Side-chain substitutions in a minibinder against a CHASE domain-containing protein

The target is a CHASE domain-containing protein from Streptomycetaceae.

Target sequence: MTTQTWSVLVEIDATNVSDEAHDHVLGALSEYAVNTTTVSNGNLGVILSVTATGVAEAAQIAVALVLAAAPADLSDHPAVGVEVVTEAEQERRAMDTAR

Starting minibinder sequence: MNEKEKLEIVIRIVNKFLRENGLEEIPPEKLRRMHELRGLDPKTFARGLAFRLFPGEEKEKGKKLYRIIKKELQ

Predicted structure:
Amino acid sequence: MTTQTWSVLVEIDATNVSDEAHDHVLGALSEYAVNTTTVSNGNLGVILSVTATGVAEAAQIAVALVLAAAPADLSDHPAVGVEVVTEAEQERRAMDTAR
Amino acid sequence: MNEKEKLEIVIRIVNKFLRENGLEEIPPEKLRRMHELRGLDPKTFARGLAFRLFPGEEKEKGKKLYRIIKKELQ
């Protein structure tokens, strides 16, 4: 009933991910405002916006979406982490860093 | 070149590309807000943005747009 938008970072246990794989994920998840990045340990990070009623549901939806969007060369790489915040909190964190 | 300057370059390129494709520009303040919301460096943000602007044409137009942005931010 009460839904809001969550910013979810899903970390996949894969390093040196190709440009083609990045593009595949970006195209497959474009409706979720997706971005791909390399997190500090070298793993693939996939950031997307998910509408959900709570933090646990947002995490579950986001992980499922990322794993489903994975191209063949990532299909055997597990998700190893998830970070979920509201979009409001993500914006607040980004503004503090930009100062 | 600092991060604010990179973002302004991204905004200019995106809106020019939209005009060239017959689409309405996105107000720069809206693009700055979208960037703030994601909390990413301008180049990483631009990659995702480029793929969102042309649904169904991501490989053709989204990739082309990002290629232009990446080259300009070199």
């Amino acid at each position: 009933m009460t839904t809001q938008t969550w910013s979810v970072l899903v970390e996949i246990d894969a390093t040196n991910v190709s440009d083609e794989a990045h593009d595949h994920v970006l195209g497959a998840l474009s409706e979720y405002a997706v971005n791909t990045t390399t997190v500090s340990n070298g793993n693939l990070g996939v950031i997307l916006s998910v509408t959900a009623t709570g933090v646990a549901e947002a995490a579950q939806i986001a992980v499922a979406l990322v794993l489903a969007a994975a191209p063949a060369d990532l299909s055997d790489h597990p998700a190893v982490g998830v970070e979920v915040v509201t979009e409001a909190e993500q914006e607040r964190r980004a503004m503090d860093t930009a100062r | 070149m600092n991060e604010k300057e990179k973002l302004e370059i991204v905004i200019r390129i995106v809106n020019k590309f939209l005009r060239e494709n017959g689409l309405e520009e996105i107000p720069p303040e809206k693009l700055r807000r979208m960037h703030e919301l994601r909390g990413l460096d301008p180049k990483t943000f631009a990659r995702g943005l480029a793929f969102r602007l042309f649904p169904g044409e991501e490989k053709e137009k989204g990739k082309k747009l990002y290629r232009i942005i990446k080259k300009e931010l070199q």

All structures here are modeled, so every effect on binding is a prediction rather than a measurement.

The first round makes the binder substitution R38->N, which is computed to be strongly unfavorable. In the starting design this helix 2 arginine hydrogen-bonds to target S7, N35, S49 and the backbone of A33, and lies against N35 and I47. With asparagine, the binder cannot be placed on the target with confidence. The shorter side chain probably cannot span the same site. The starting design remains the parent sequence, the best so far and the basis for the next substitution.

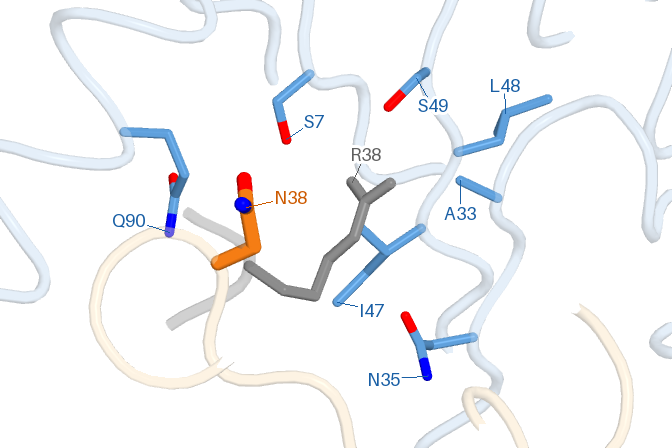
R38->N is laid onto the earlier design's pose, with the old side chain in gray, the new one in orange, and target residues including S7, A33, N35 and S49 in blue. Throughout, dashed lines are the polar contacts of just the one model drawn; the text goes by what most predictions agree on, which may be fewer bonds.

In round two, E36->R is expected to enhance affinity greatly. The original glutamate, on helix 2, holds a negative charge close to target E91, whereas arginine forms a salt bridge with it. Binder R33 also settles against E91, although R38 loses its hydrogen bond to target S7 and E58 its contact with target G27. Turning repulsion into attraction is the likely source of the gain. This variant becomes the parent sequence.

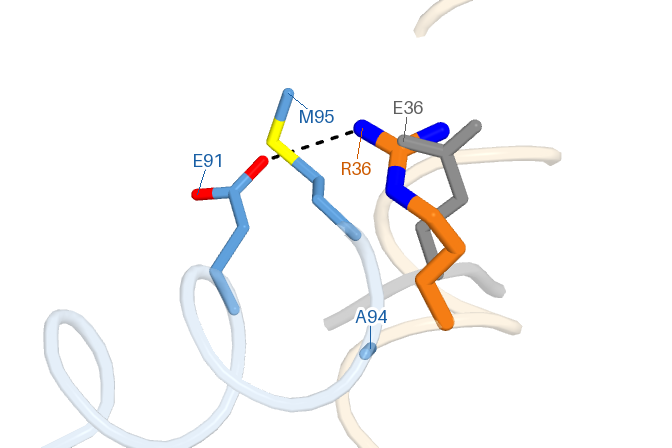
E36->R is shown with target E91, A94 and M95.

Round three tries L31->I, and the result is computed to be highly unfavorable. Neither side chain at this helix 2 position keeps a steady contact with the target. Elsewhere, binder R33 and R36 gain contacts around target E87, Q90 and A94, while L40 leaves target T37 and I47 and T44 loses its backbone hydrogen bond to target N35. Isoleucine branches close to the backbone and may shift how the helix sits within the binder. L31 is kept.

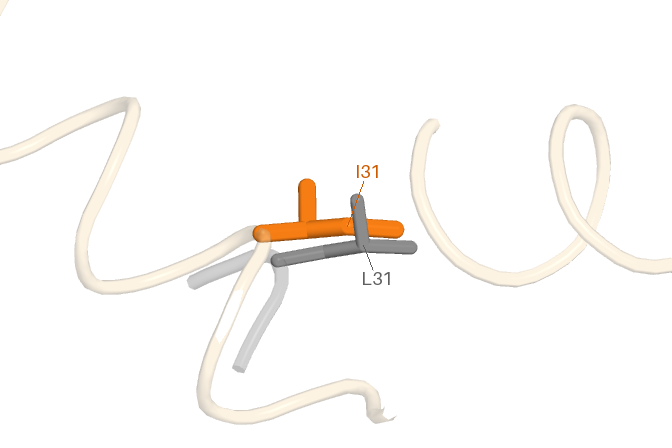
L31->I is shown with no target residue near enough to draw.

A large drop in affinity is expected from R38->M in round four. The parent arginine rests against target N35, I47 and L48 and hydrogen-bonds to N35, S49 and the A33 backbone. The methionine variant has no reliably modeled binding arrangement. Methionine is long and flexible but lacks arginine's hydrogen-bond donors, which suggests that reach alone is insufficient here. The arginine stays.

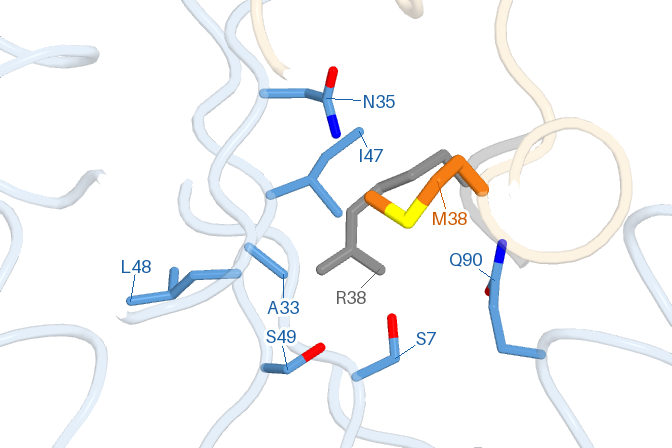
R38->M appears among target residues including A33, N35, I47 and S49.

Round five brings I26->V, which is computed to be favorable. This binder loop position has no lasting target contact before or after the side chain is shortened. The only interface change is that binder E58 again lies against target G27, so the contacts offer little explanation for the gain. V26 joins R36 in the parent sequence.

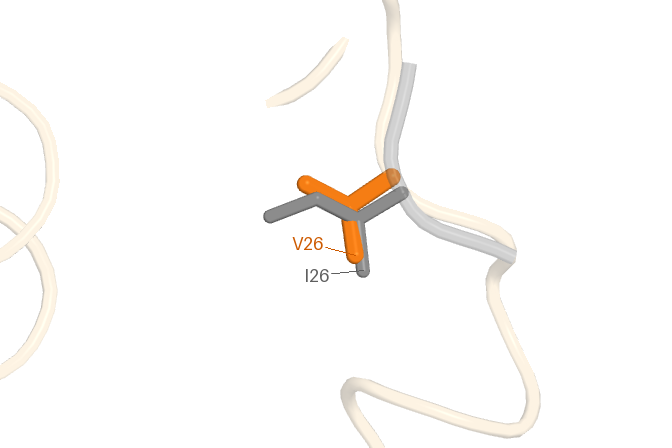
I26->V is shown with no target residue within drawing range.

L40->N, in round six, is expected to reduce affinity sharply. From its loop, the leucine covers target N35, T37 and I47, whereas asparagine only grazes N35. An added contact between binder R36 and target E91 does not compensate. The nonpolar parts of T37 and I47 seem to need a hydrophobic partner, and L40 is retained.

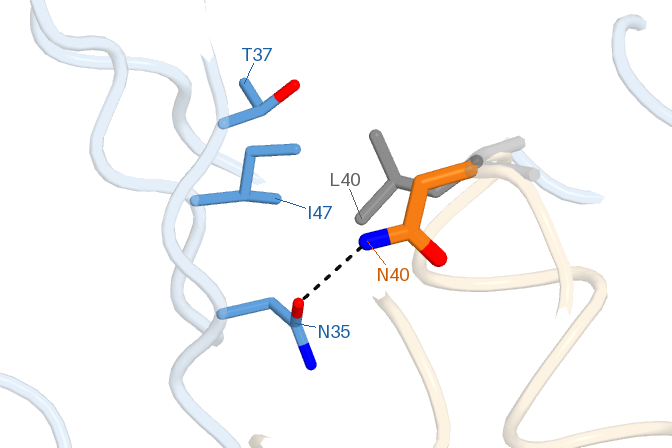
L40->N is shown beside target N35, T37 and I47.

In round seven, G48->A is computed to be very unfavorable. The glycine, on helix 3, just brushes target L26, V34 and N35. Alanine presses on N35, but the backbone hydrogen bonds from binder T44 and F45 to that residue disappear, as does the contact of L37 with target E87. The added methyl group probably wedges apart surfaces that need to lie close, so a new contact can cost more than it brings. The parent sequence keeps G48.

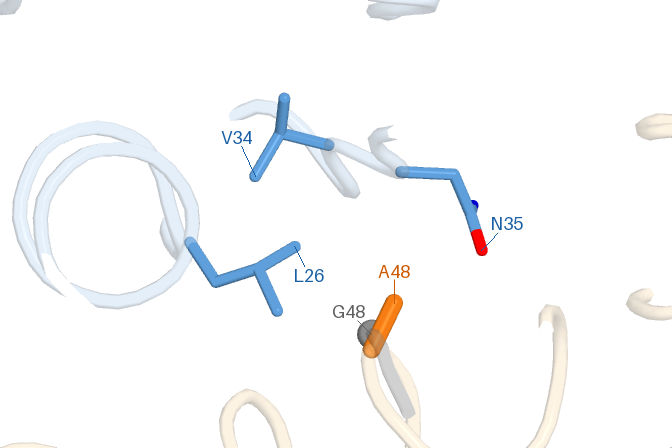
G48->A is drawn with target L26, V34 and N35.

The substitution in round eight, L37->R, is expected to reduce affinity substantially. This helix 2 leucine lies against target E87 and E91. Arginine gives up E87 and forms a salt bridge with E91, while binder R33 loses its own salt bridge and packing there and L40 loses target T37. With R33 and R36 already paired to E91, another arginine may simply compete for the same carboxylate. L37 stays in place.

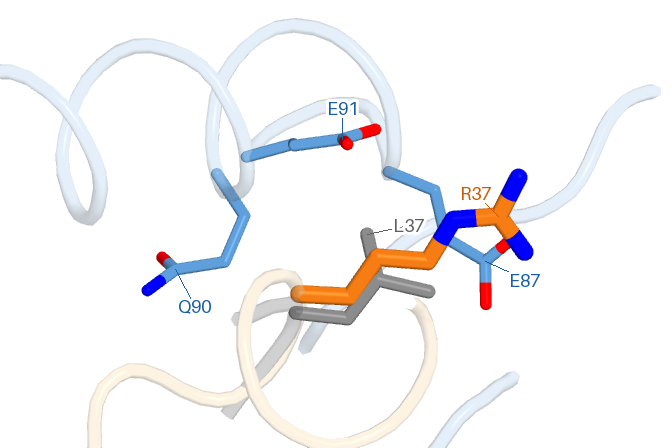
L37->R is shown near target E87, Q90 and E91.

Round nine tests F45->D, computed to be strongly unfavorable. The backbone hydrogen bond from this helix 3 position to target N35 survives, yet binder R33 and R36 lose their salt bridges to target E91. The damage appears indirect: replacing a ring with a small, negatively charged group may disturb the binder packing that positions helix 2. The substitution is not carried forward.

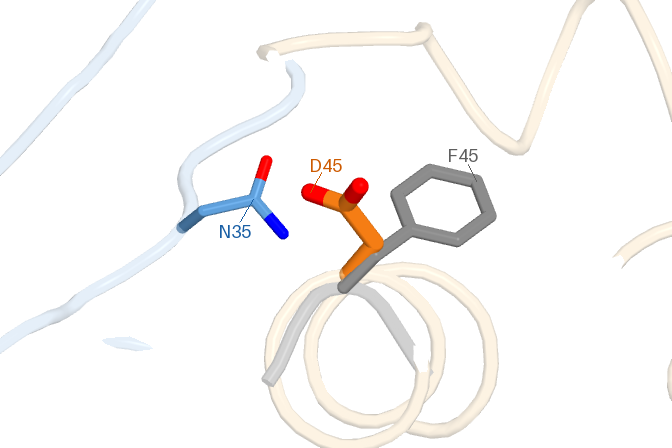
F45->D appears next to target N35.

For F51->K, in round ten, affinity is expected to fall steeply. The phenylalanine, on helix 3, rests on target D23 and L26. Lysine still reaches these and adds G27, but binder K63 loses its salt bridge to D23 and E58 loses G27. A flexible, charged chain probably covers L26 less well than a flat ring, even though it touches much the same residues. The parent sequence retains F51.

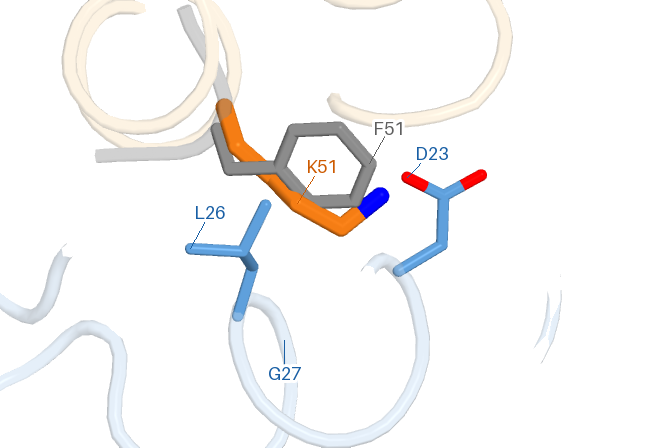
F51->K is shown with target D23, L26 and G27.

In round eleven, R33->K is computed to be unfavorable. Either side chain at this helix 2 position lies against target E91 and forms a salt bridge with it, so the contacts do not explain the difference. Arginine's broad guanidinium group may pair with the carboxylate better than lysine's amine does. R33 is kept.

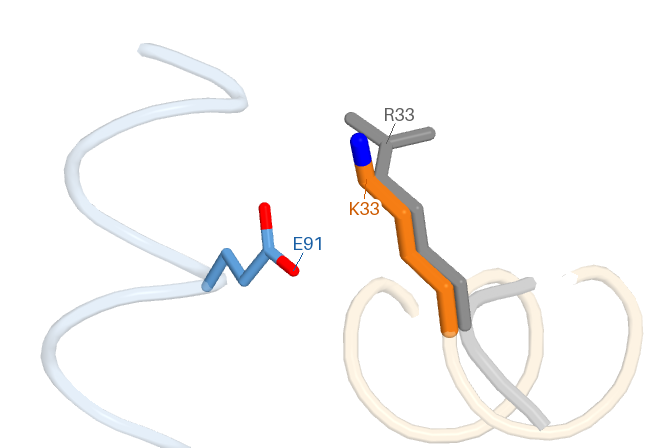
R33->K is drawn beside target E91.

Round twelve makes R38->Y, which is expected to reduce affinity greatly. Tyrosine preserves the hydrogen bond to the target A33 backbone and lies against A33, N35 and I47, but it lacks arginine's bond to S49 and contact with L48. Binder T44 and F45 also lose their backbone hydrogen bonds to target N35. A rigid ring apparently fits only part of the site and unsettles its neighbors. The parent sequence is unchanged.

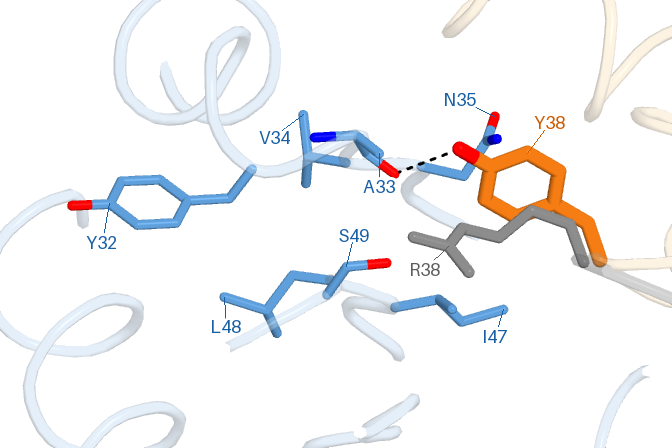
R38->Y is shown with target residues including A33, N35, I47, L48 and S49.

R33->E, the substitution in round thirteen, is computed to be highly unfavorable. Where arginine pairs with target E91, glutamate finds no stable partner on the target. Binder R36 loses its salt bridge to E91 too, and L37 and L40 lose target E87 and T37, respectively. Charge repulsion is the likely cause, consistent with the smaller penalty for lysine, which preserves the positive charge. Position 33 remains arginine.

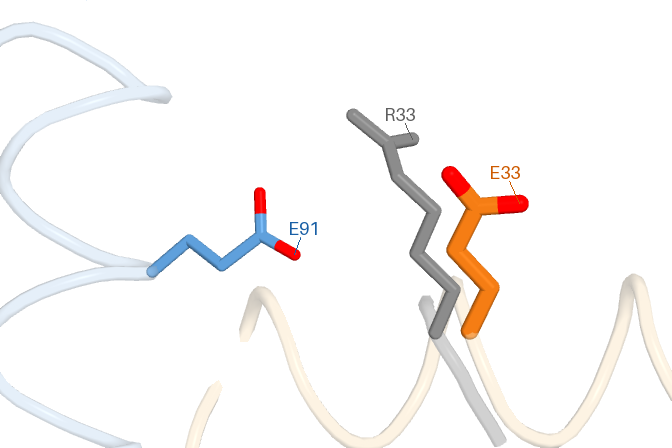
R33->E appears with target E91.

In round fourteen, a large reduction in affinity is expected from R38->W. Tryptophan hydrogen-bonds to the target A33 backbone and touches A33, V34 and N35, but gives up arginine's contacts with I47, L48 and S49. Binder F45 loses its backbone bond to target N35, and new contacts from R33 and R36 do not make up the difference. Taken with asparagine, methionine and tyrosine, this suggests that the site needs arginine's combination of a slender stem and a charged, hydrogen-bonding tip. R38 is retained.

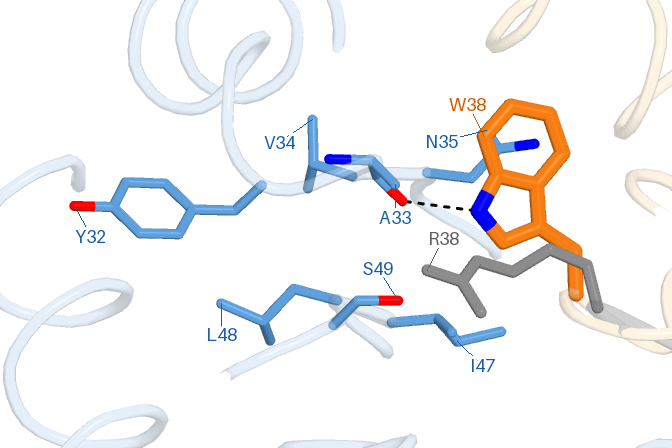
R38->W is drawn among target residues including A33, V34, N35, I47 and S49.

Round fifteen introduces G62->A, and it is computed to be favorable. Neither residue at this helix 4 position makes persistent contact with the target. Binder F51 gains contact with target G27 as E58 loses it, and K63 gives up its salt bridge to target D23, changes that do not clearly account for the gain. Alanine favors a helix more than glycine does and may steady the binder, here without the crowding suspected at position 48. A62 enters the parent sequence.

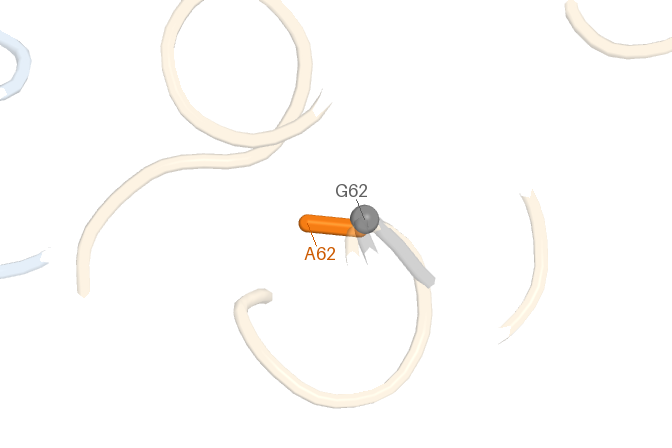
G62->A is shown with no target residue close enough to include.

In round sixteen, F45->H is computed to be roughly neutral. Histidine maintains the backbone hydrogen bond to target N35, although neighboring binder T44 loses its own. The contrast with aspartate suggests that this position accepts a largely uncharged aromatic ring, even a polar one. With no clear gain, the parent sequence keeps F45.

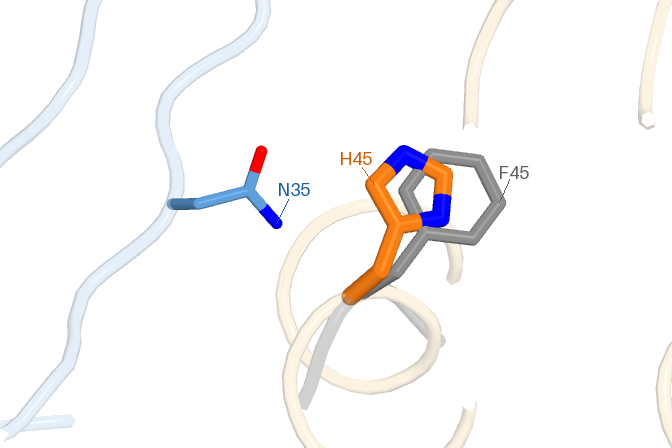
F45->H is shown beside target N35.

F51->Y, in round seventeen, is expected to leave affinity about the same. Tyrosine covers target D23, L26 and G27 just as phenylalanine does. Binder L37 gains a backbone hydrogen bond to target Q90, while K63 loses contact with target D23. Set against the lysine result, the ring appears to be what matters, with the hydroxyl adding little. F51 stays.

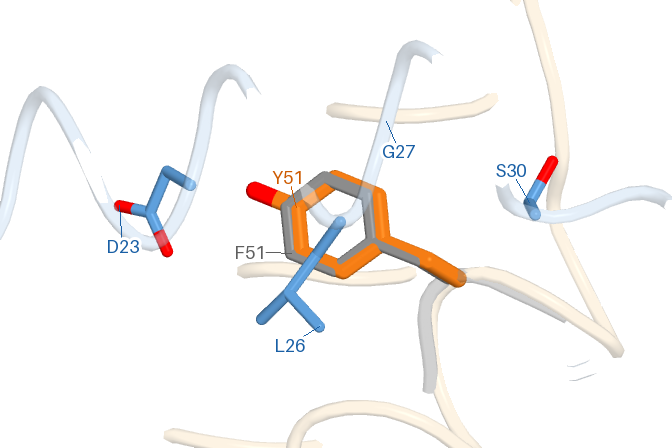
F51->Y is drawn with target D23, L26 and G27.

The best design in the series carries I26->V/E36->R/G62->A. Its interface is modeled with confidence, and it is computed to be far more favorable than the starting design.

Final minibinder sequence: MNEKEKLEIVIRIVNKFLRENGLEEVPPEKLRRMHRLRGLDPKTFARGLAFRLFPGEEKEKAKKLYRIIKKELQ

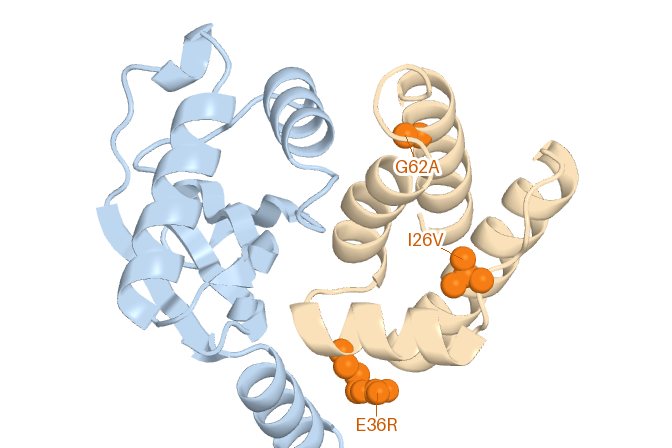
The whole final complex is shown with the target in pale blue, the binder in pale orange, and the side chains that differ from the start as orange spheres.

The predictions favor a binder that fits closely around target N35. Binder position 38 calls for arginine, which reaches target S49 and the A33 backbone while lying along N35, I47 and L48. Shorter, nonpolar and aromatic replacements all fare much worse. Nearby, the models prefer hydrophobic L40 against target T37 and I47, a ring at binder position 45, and glycine at 48, which appears to leave room for the T44 and F45 backbones to bond to target N35.

At target E91, the predictions favor arginines at binder positions 33 and 36, with leucine at 37. Glutamate at 33 or 36, or another arginine at 37, is best avoided. Along the target helix from D19 to G27, they favor phenylalanine or tyrosine over lysine at binder position 51. Binder R47 forms salt bridges with D19 and D23 there, although no substitution tests its importance.

Away from the interface, the models prefer valine at binder position 26, alanine at 62 and leucine over isoleucine at 31, so even conservative substitutions without direct target contact can change the predicted affinity.